User: The target is the bacterial arsenite efflux transporter metallochaperone ArsD.

Target sequence: MKTIEIFDPSLCCSTGVCGPSVDTDLMRIASSLDKLKKQGAIILRHNLNTEPQAYIDHPLVNEQLTKFGVDILPITVVDGEIVLTKKYPTDAQLENWTGLTI

Starting minibinder sequence: PSREEMIDMLVEILRRVAEEYGLDPDRVRIEVDRRRGKATLYVDDEELFIAWILRRKGRPVFMFILDRGGRRDWPPIEVEEYDVEEIVEILLQ

The predicted pose of the binder on its target:
Amino acid sequence: MKTIEIFDPSLCCSTGVCGPSVDTDLMRIASSLDKLKKQGAIILRHNLNTEPQAYIDHPLVNEQLTKFGVDILPITVVDGEIVLTKKYPTDAQLENWTGLTI
Amino acid sequence: PSREEMIDMLVEILRRVAEEYGLDPDRVRIEVDRRRGKATLYVDDEELFIAWILRRKGRPVFMFILDRGGRRDWPPIEVEEYDVEEIVEILLQ
């Protein structure tokens, strides 16, 4: 089973529901990741607003941020390799990496 | 600098940046989390600026989150390379 890490940009919350506005892609990714976690997938999620040390300590993520700035976020890391930048994974990508069905 | 000196630097930097942004000091509140090395500036109870004491290769760095995008929130600033005035200037560029 592959480990998925998502390095979010600075977010008020990971669900995208932080006041009057709603980000539907954030709602989708939060729901999809929760469904996979409940099936035993190993998924870690970091928020630049609350866990900046994790971004400094990850050499590949830090390198991307240094080269391209914070607009490179979000970054998806699967088994220690960057597989996606600037967008959240689709459900199909998540299913492919975990071998599970959302 | 000591951890307490770095916390004092963060608070001063946040106040100076808020002043330069024209924020009303009566609406500004700064909270410090000394365990985590974090300072948060609120305006009317809404988080506006966040500052962190972090480490990079064993050396202290400051990281500031001053905006939700389009700003230079990266890379973290080497604490030992700059004084408060210089850091404020970097953040306002």

All structures and effects on binding here are computed predictions, untested by experiment.

What does the mutation R55->E, on the binder's third strand, do?

Expert: It is predicted to weaken binding. Binder R55 hydrogen-bonds through its backbone to target Q53, whereas the variant cannot be placed reliably on the target. Glutamate reverses the charge but has the same backbone atoms, so that bond alone does not explain the loss. The starting design stays.

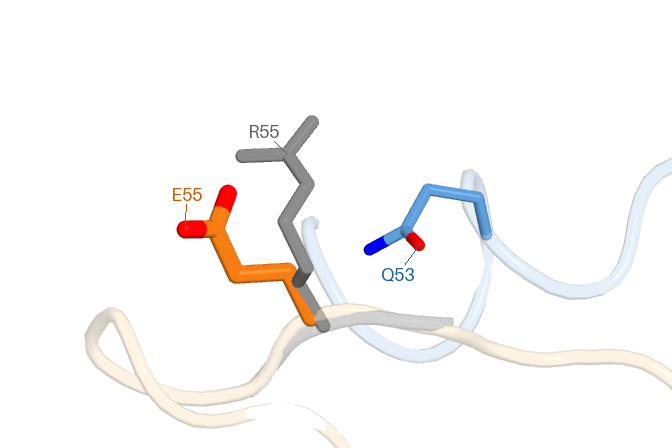
R55->E near target Q53, with the variant laid onto the earlier pose, the old side chain in gray, the new one in orange and the target residue in blue. Dashes in these pictures mark polar contacts in a single prediction; the text follows the consensus of the predictions, so the two can differ.

User: What about its neighbor, with L54->F?

Expert: This variant is predicted to bind much more weakly. Binder L54 nestles against P52, Q53 and I56 on a target helix, and with phenylalanine no dependable binding arrangement emerges. The larger, rigid ring may not fit where leucine does.

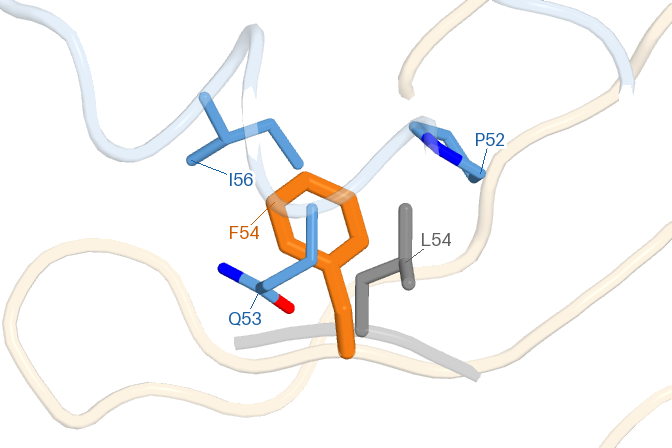
L54->F superimposed on the earlier pose, beside target P52, Q53 and I56.

User: How does L54->S fare together with W74->Y, in a binder loop?

Expert: The pair is computed to be highly unfavorable, and the binder's placement becomes uncertain. Binder W74 lies against target Y55, I56 and L65 and hydrogen-bonds to N62. Tyrosine offers a smaller ring, while serine removes most of L54's nonpolar surface. Either loss could be responsible.

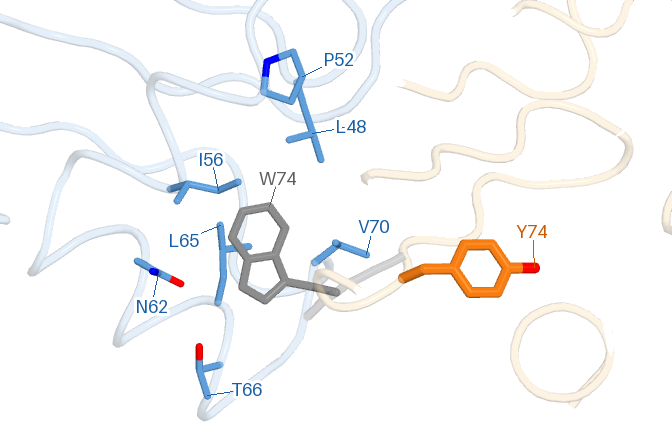
W74->Y overlaid on the earlier pose, with target residues including I56, N62 and L65.

User: What happens with a small side chain, as in R55->A?

Expert: Binding is predicted to weaken greatly, with no trustworthy model of the complex. Alanine could in principle keep the backbone bond to target Q53, which suggests that the side chain matters in a way the contacts do not show.

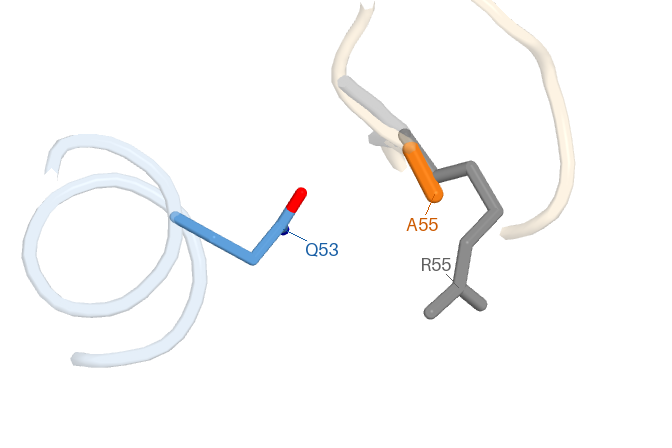
R55->A laid onto the earlier pose near target Q53.

User: And I50->Y, earlier on the third strand?

Expert: It is far inferior by the score. Binder I50 only grazes target N49, yet the tyrosine variant has no clear placement. So marginal a contact explains little, though the bulky ring might disturb the binder's own sheet.

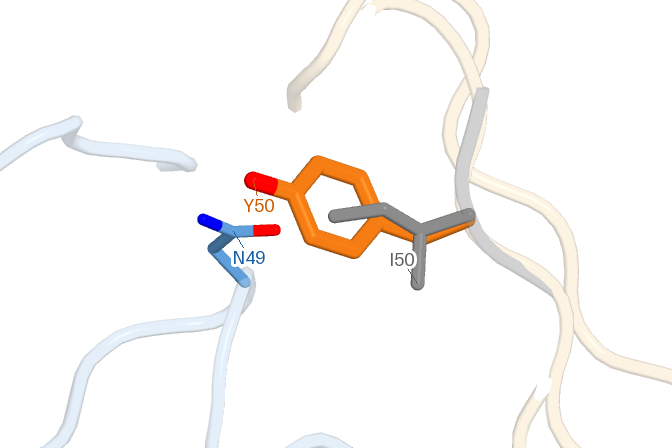
I50->Y superimposed on the earlier pose beside target N49.

User: What does the hydrophobic mutation R55->I give?

Expert: It is predicted to weaken binding sharply. The complex becomes too uncertain to tell whether the backbone bond to target Q53 survives. Isoleucine generally suits strands, so strand preference seems insufficient here.

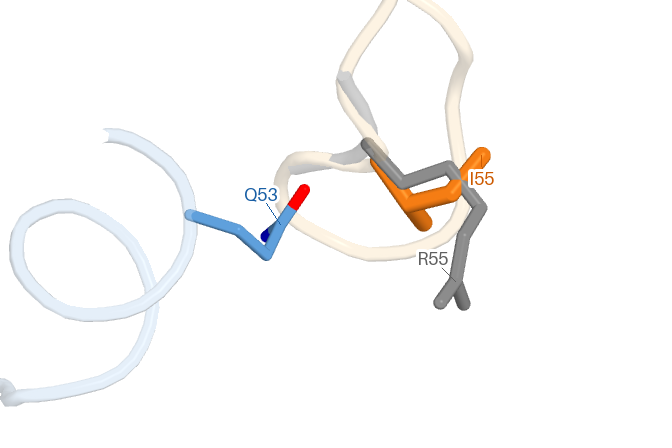
R55->I overlaid on the earlier pose next to target Q53.

User: How about I65->L, on the binder's fourth strand?

Expert: That is computed to be very unfavorable. Binder I65 just brushes target S10, L48 and N49, and leucine leaves the binding arrangement in doubt. The two side chains differ only in branching, so shape may matter, but these faint contacts do not account for so large a drop.

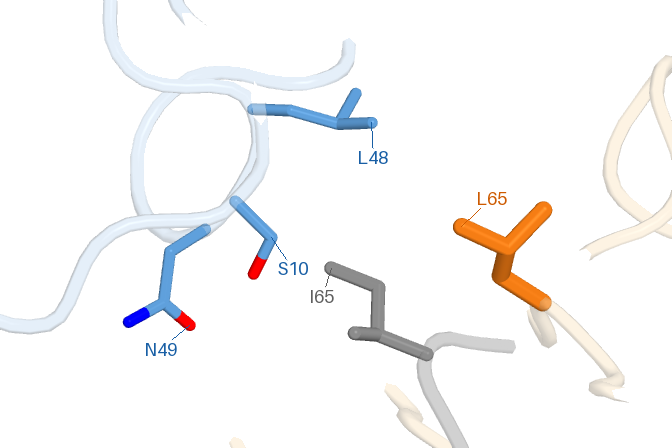
I65->L with target S10, L48 and N49.

User: Back on the third strand, what does R56->K do?

Expert: The variant is predicted to bind more tightly and becomes the best design so far. Both arginine and lysine rest against target I56. Lysine keeps the positive charge with a smaller tip, which may let its hydrocarbon stem settle better against isoleucine, although the contacts show no clear difference.

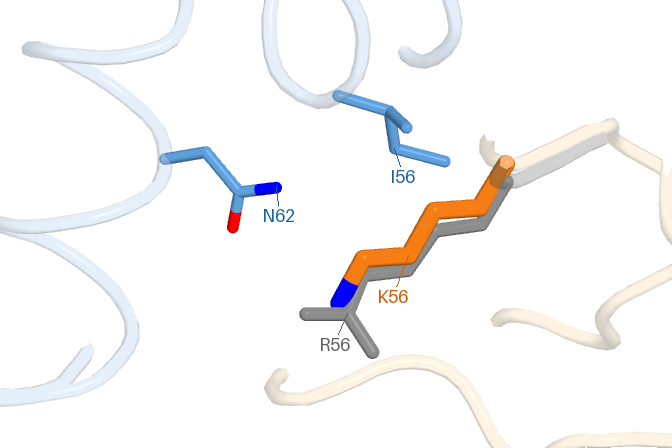
Binder R56->K beside target I56 and N62.

User: With K56 in place, what comes of I50->Q plus M63->L, on the third and fourth strands?

Expert: Together they are predicted to strengthen binding, and both are carried forward. Binder Q50 skims target N49, as isoleucine did. Binder L63 keeps methionine's contact with target P52 but drops L48, while binder D73 now meets target V70. A polar amide may suit the edge near N49, or the interface may settle differently. This step cannot separate the two mutations.

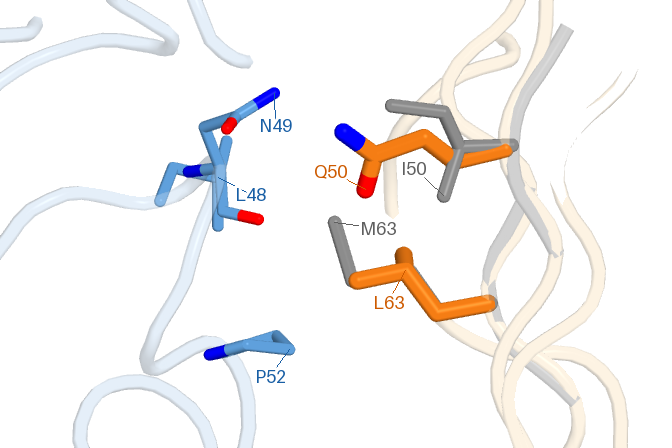
M63->L and I50->Q with target L48, N49 and P52.

User: What about D73->R, on the fifth strand?

Expert: By the score, it is inferior to the best design so far. Binder D73 sits against target V70, which arginine hardly reaches, and binder I65 loses the packing it now has with target L48. The longer, oppositely charged side chain may loosen the local fit, and D73 stays.

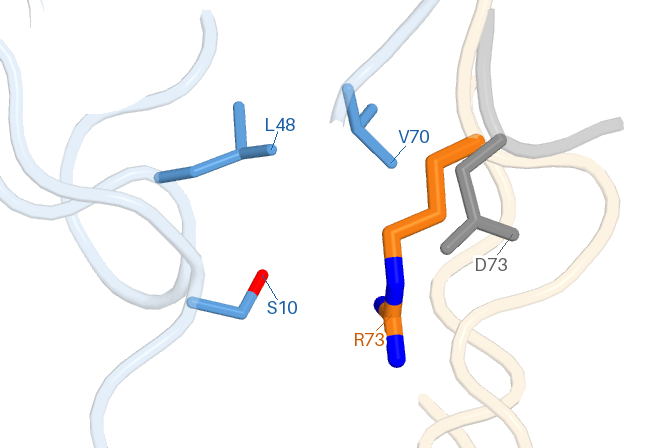
D73->R with target S10, L48 and V70.

User: How does R55->V fare in this design?

Expert: It is predicted to bind much more weakly. The arrangement with a backbone bond to target Q53 gives way to an unreliable one. Like alanine and isoleucine, valine removes the side chain's polar end, a possible common cause.

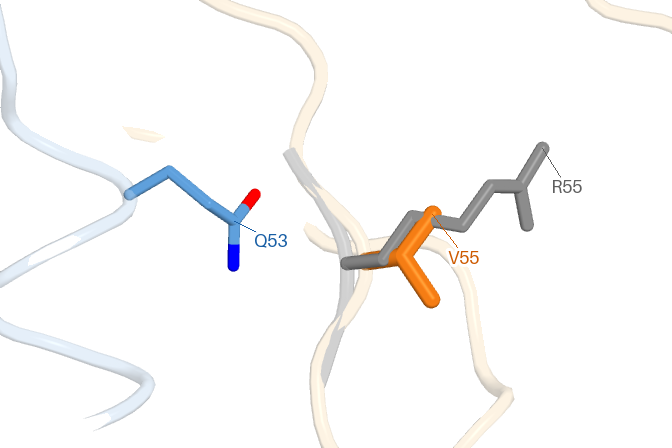
R55->V laid onto the earlier pose by target Q53.

User: What if one step combines I65->V and W74->F?

Expert: The combination is computed to be strongly unfavorable. Binder I65 contacts target L48, while binder W74 spans target Y55, I56, N62, L65 and T66 and hydrogen-bonds to N62. Neither replacement holds a consistent contact. The binder shifts: its K38 and W52 engage target N49, its W52 leaves target T50, and its L63 leaves target P52.

Both new side chains are smaller, and phenylalanine lacks tryptophan's hydrogen-bonding NH. Losing that anchor is a plausible cause, but valine may contribute too.

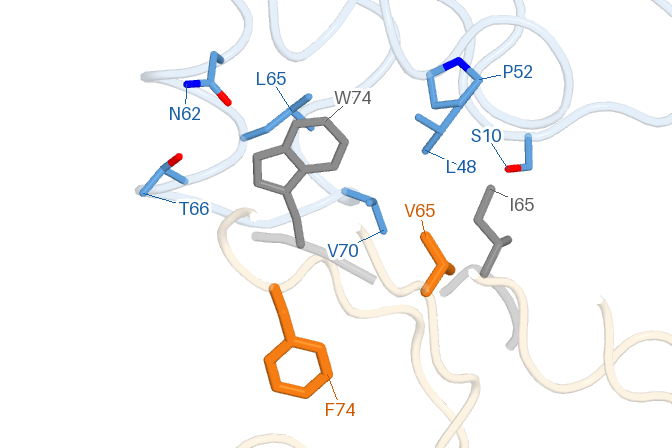
W74->F and I65->V with target residues including L48, N62, L65 and T66.

User: And R55->L?

Expert: It is far inferior by the score, with no credible placement in which to assess the bond to target Q53. Leucine branches farther from the backbone than valine or isoleucine, so lost polarity fits these results better than branching does.

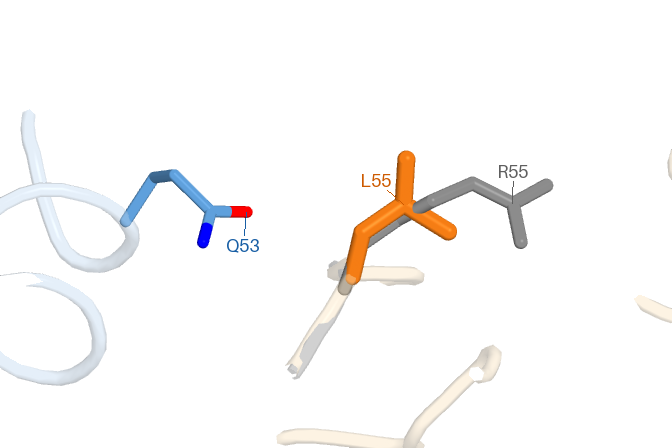
R55->L superimposed on the earlier pose near target Q53.

User: What does R55->H do?

Expert: Predicted binding is about the same, and R55 is retained. Binder H55 preserves the backbone hydrogen bond to target Q53. Histidine is polar and mostly neutral, suggesting that this position can do without a full positive charge.

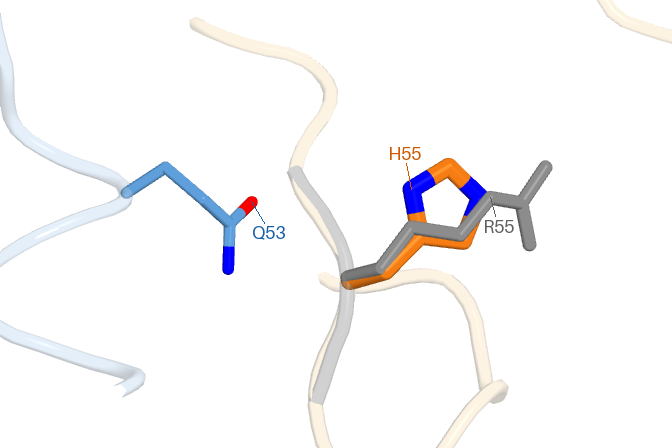
R55->H beside target Q53.

User: On the binder's sixth strand, what follows from P76->V?

Expert: It is predicted to strengthen binding and joins the best design so far. Valine leans on target I56, as proline does. Elsewhere, binder R71 gains hydrogen bonds to the backbone of target T66 and K67 and lies against F68. Binder W52, L63 and D73 lose their contacts with target T50, P52 and V70, respectively.

Valine restores a backbone NH and favors extended strands. That may let the sheet adjust and bring R71 to the target, outweighing the lost contacts.

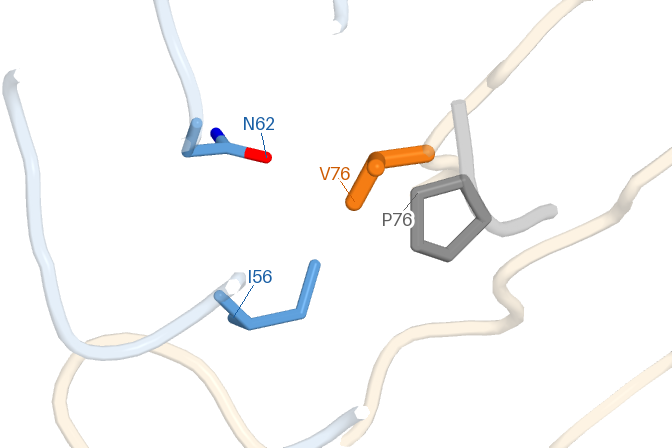
P76->V with target I56 and N62.

User: How does R55->E behave in this updated design?

Expert: It is computed to be roughly neutral, so R55 stays. Binder E55 keeps the backbone bond to target Q53. The same mutation is unfavorable in the starting design, so the accumulated changes may make the interface more tolerant.

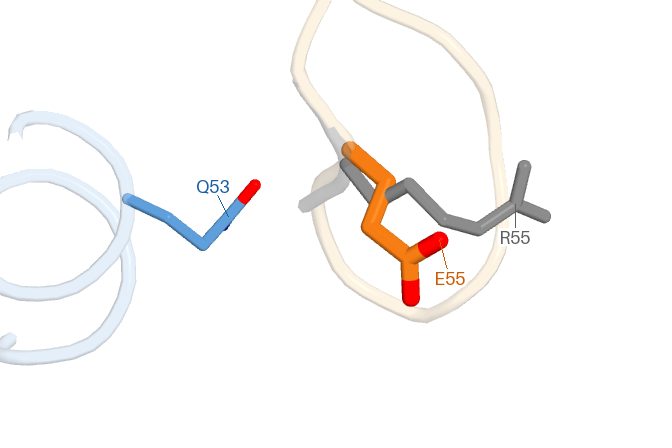
R55->E next to target Q53.

User: What about R72->G, on the fifth strand?

Expert: The variant is predicted to bind more weakly and is not kept. Binder R72 presses against target V70 and shares a backbone-to-backbone hydrogen bond with it, whereas glycine merely brushes target T66. Binder R71 also loses its hold on target T66, K67 and F68, although binder W74 gains contact with T66. Glycine's flexibility probably loosens the strand that presents both arginines.

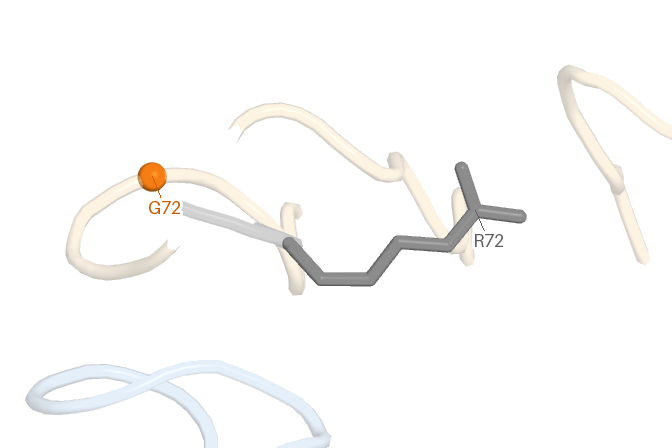
R72->G with the old binder laid onto the new pose and no target residue close enough to be drawn.

User: Which design is best overall, and what does this target want from a binder?

Expert: The best design carries I50->Q, R56->K, M63->L and P76->V. It is predicted to bind much more tightly than the start, with a confidently modeled interface.

Final sequence: PSREEMIDMLVEILRRVAEEYGLDPDRVRIEVDRRRGKATLYVDDEELFQAWILRKKGRPVFLFILDRGGRRDWPVIEVEEYDVEEIVEILLQ

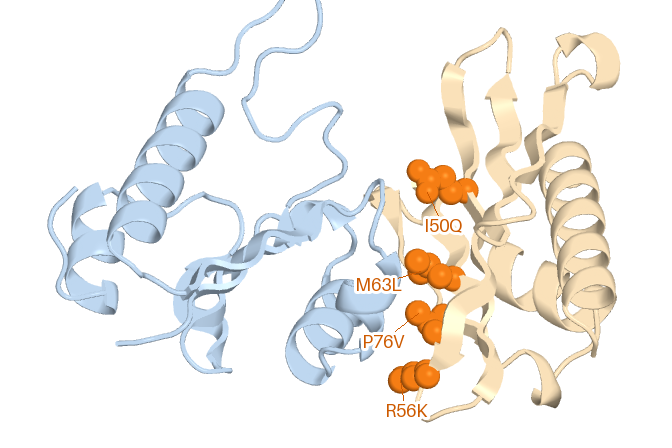
The whole final complex, with the target in pale blue, the binder in pale orange and side chains that differ from the start as orange spheres.

The predictions favor closely fitted nonpolar surface around target P52 and I56. Binder W52 and L54 cover P52, while binder L54, K56, W74 and V76 surround I56. Leucine is preferred to phenylalanine at binder position 54, lysine to arginine at 56, and valine to proline at 76. Binder W74 also reaches target L48, Y55, L65 and V70 and hydrogen-bonds to N62. Its large ring looks worth keeping, though its replacements are only seen alongside other mutations.

Backbone hydrogen bonds complete the modeled interface. Binder R71 reaches the backbone of target T66 and K67, binder R72 pairs with target V70, and the backbone of binder position 55 bonds to target Q53. That position favors a polar side chain: arginine, or histidine or glutamate in the later designs. Binder Q50 and L63 are supported only as a pair.

In the binder, the predictions argue against aliphatic side chains at 55, tyrosine at 50, leucine at 65, glycine at 72 and arginine at 73.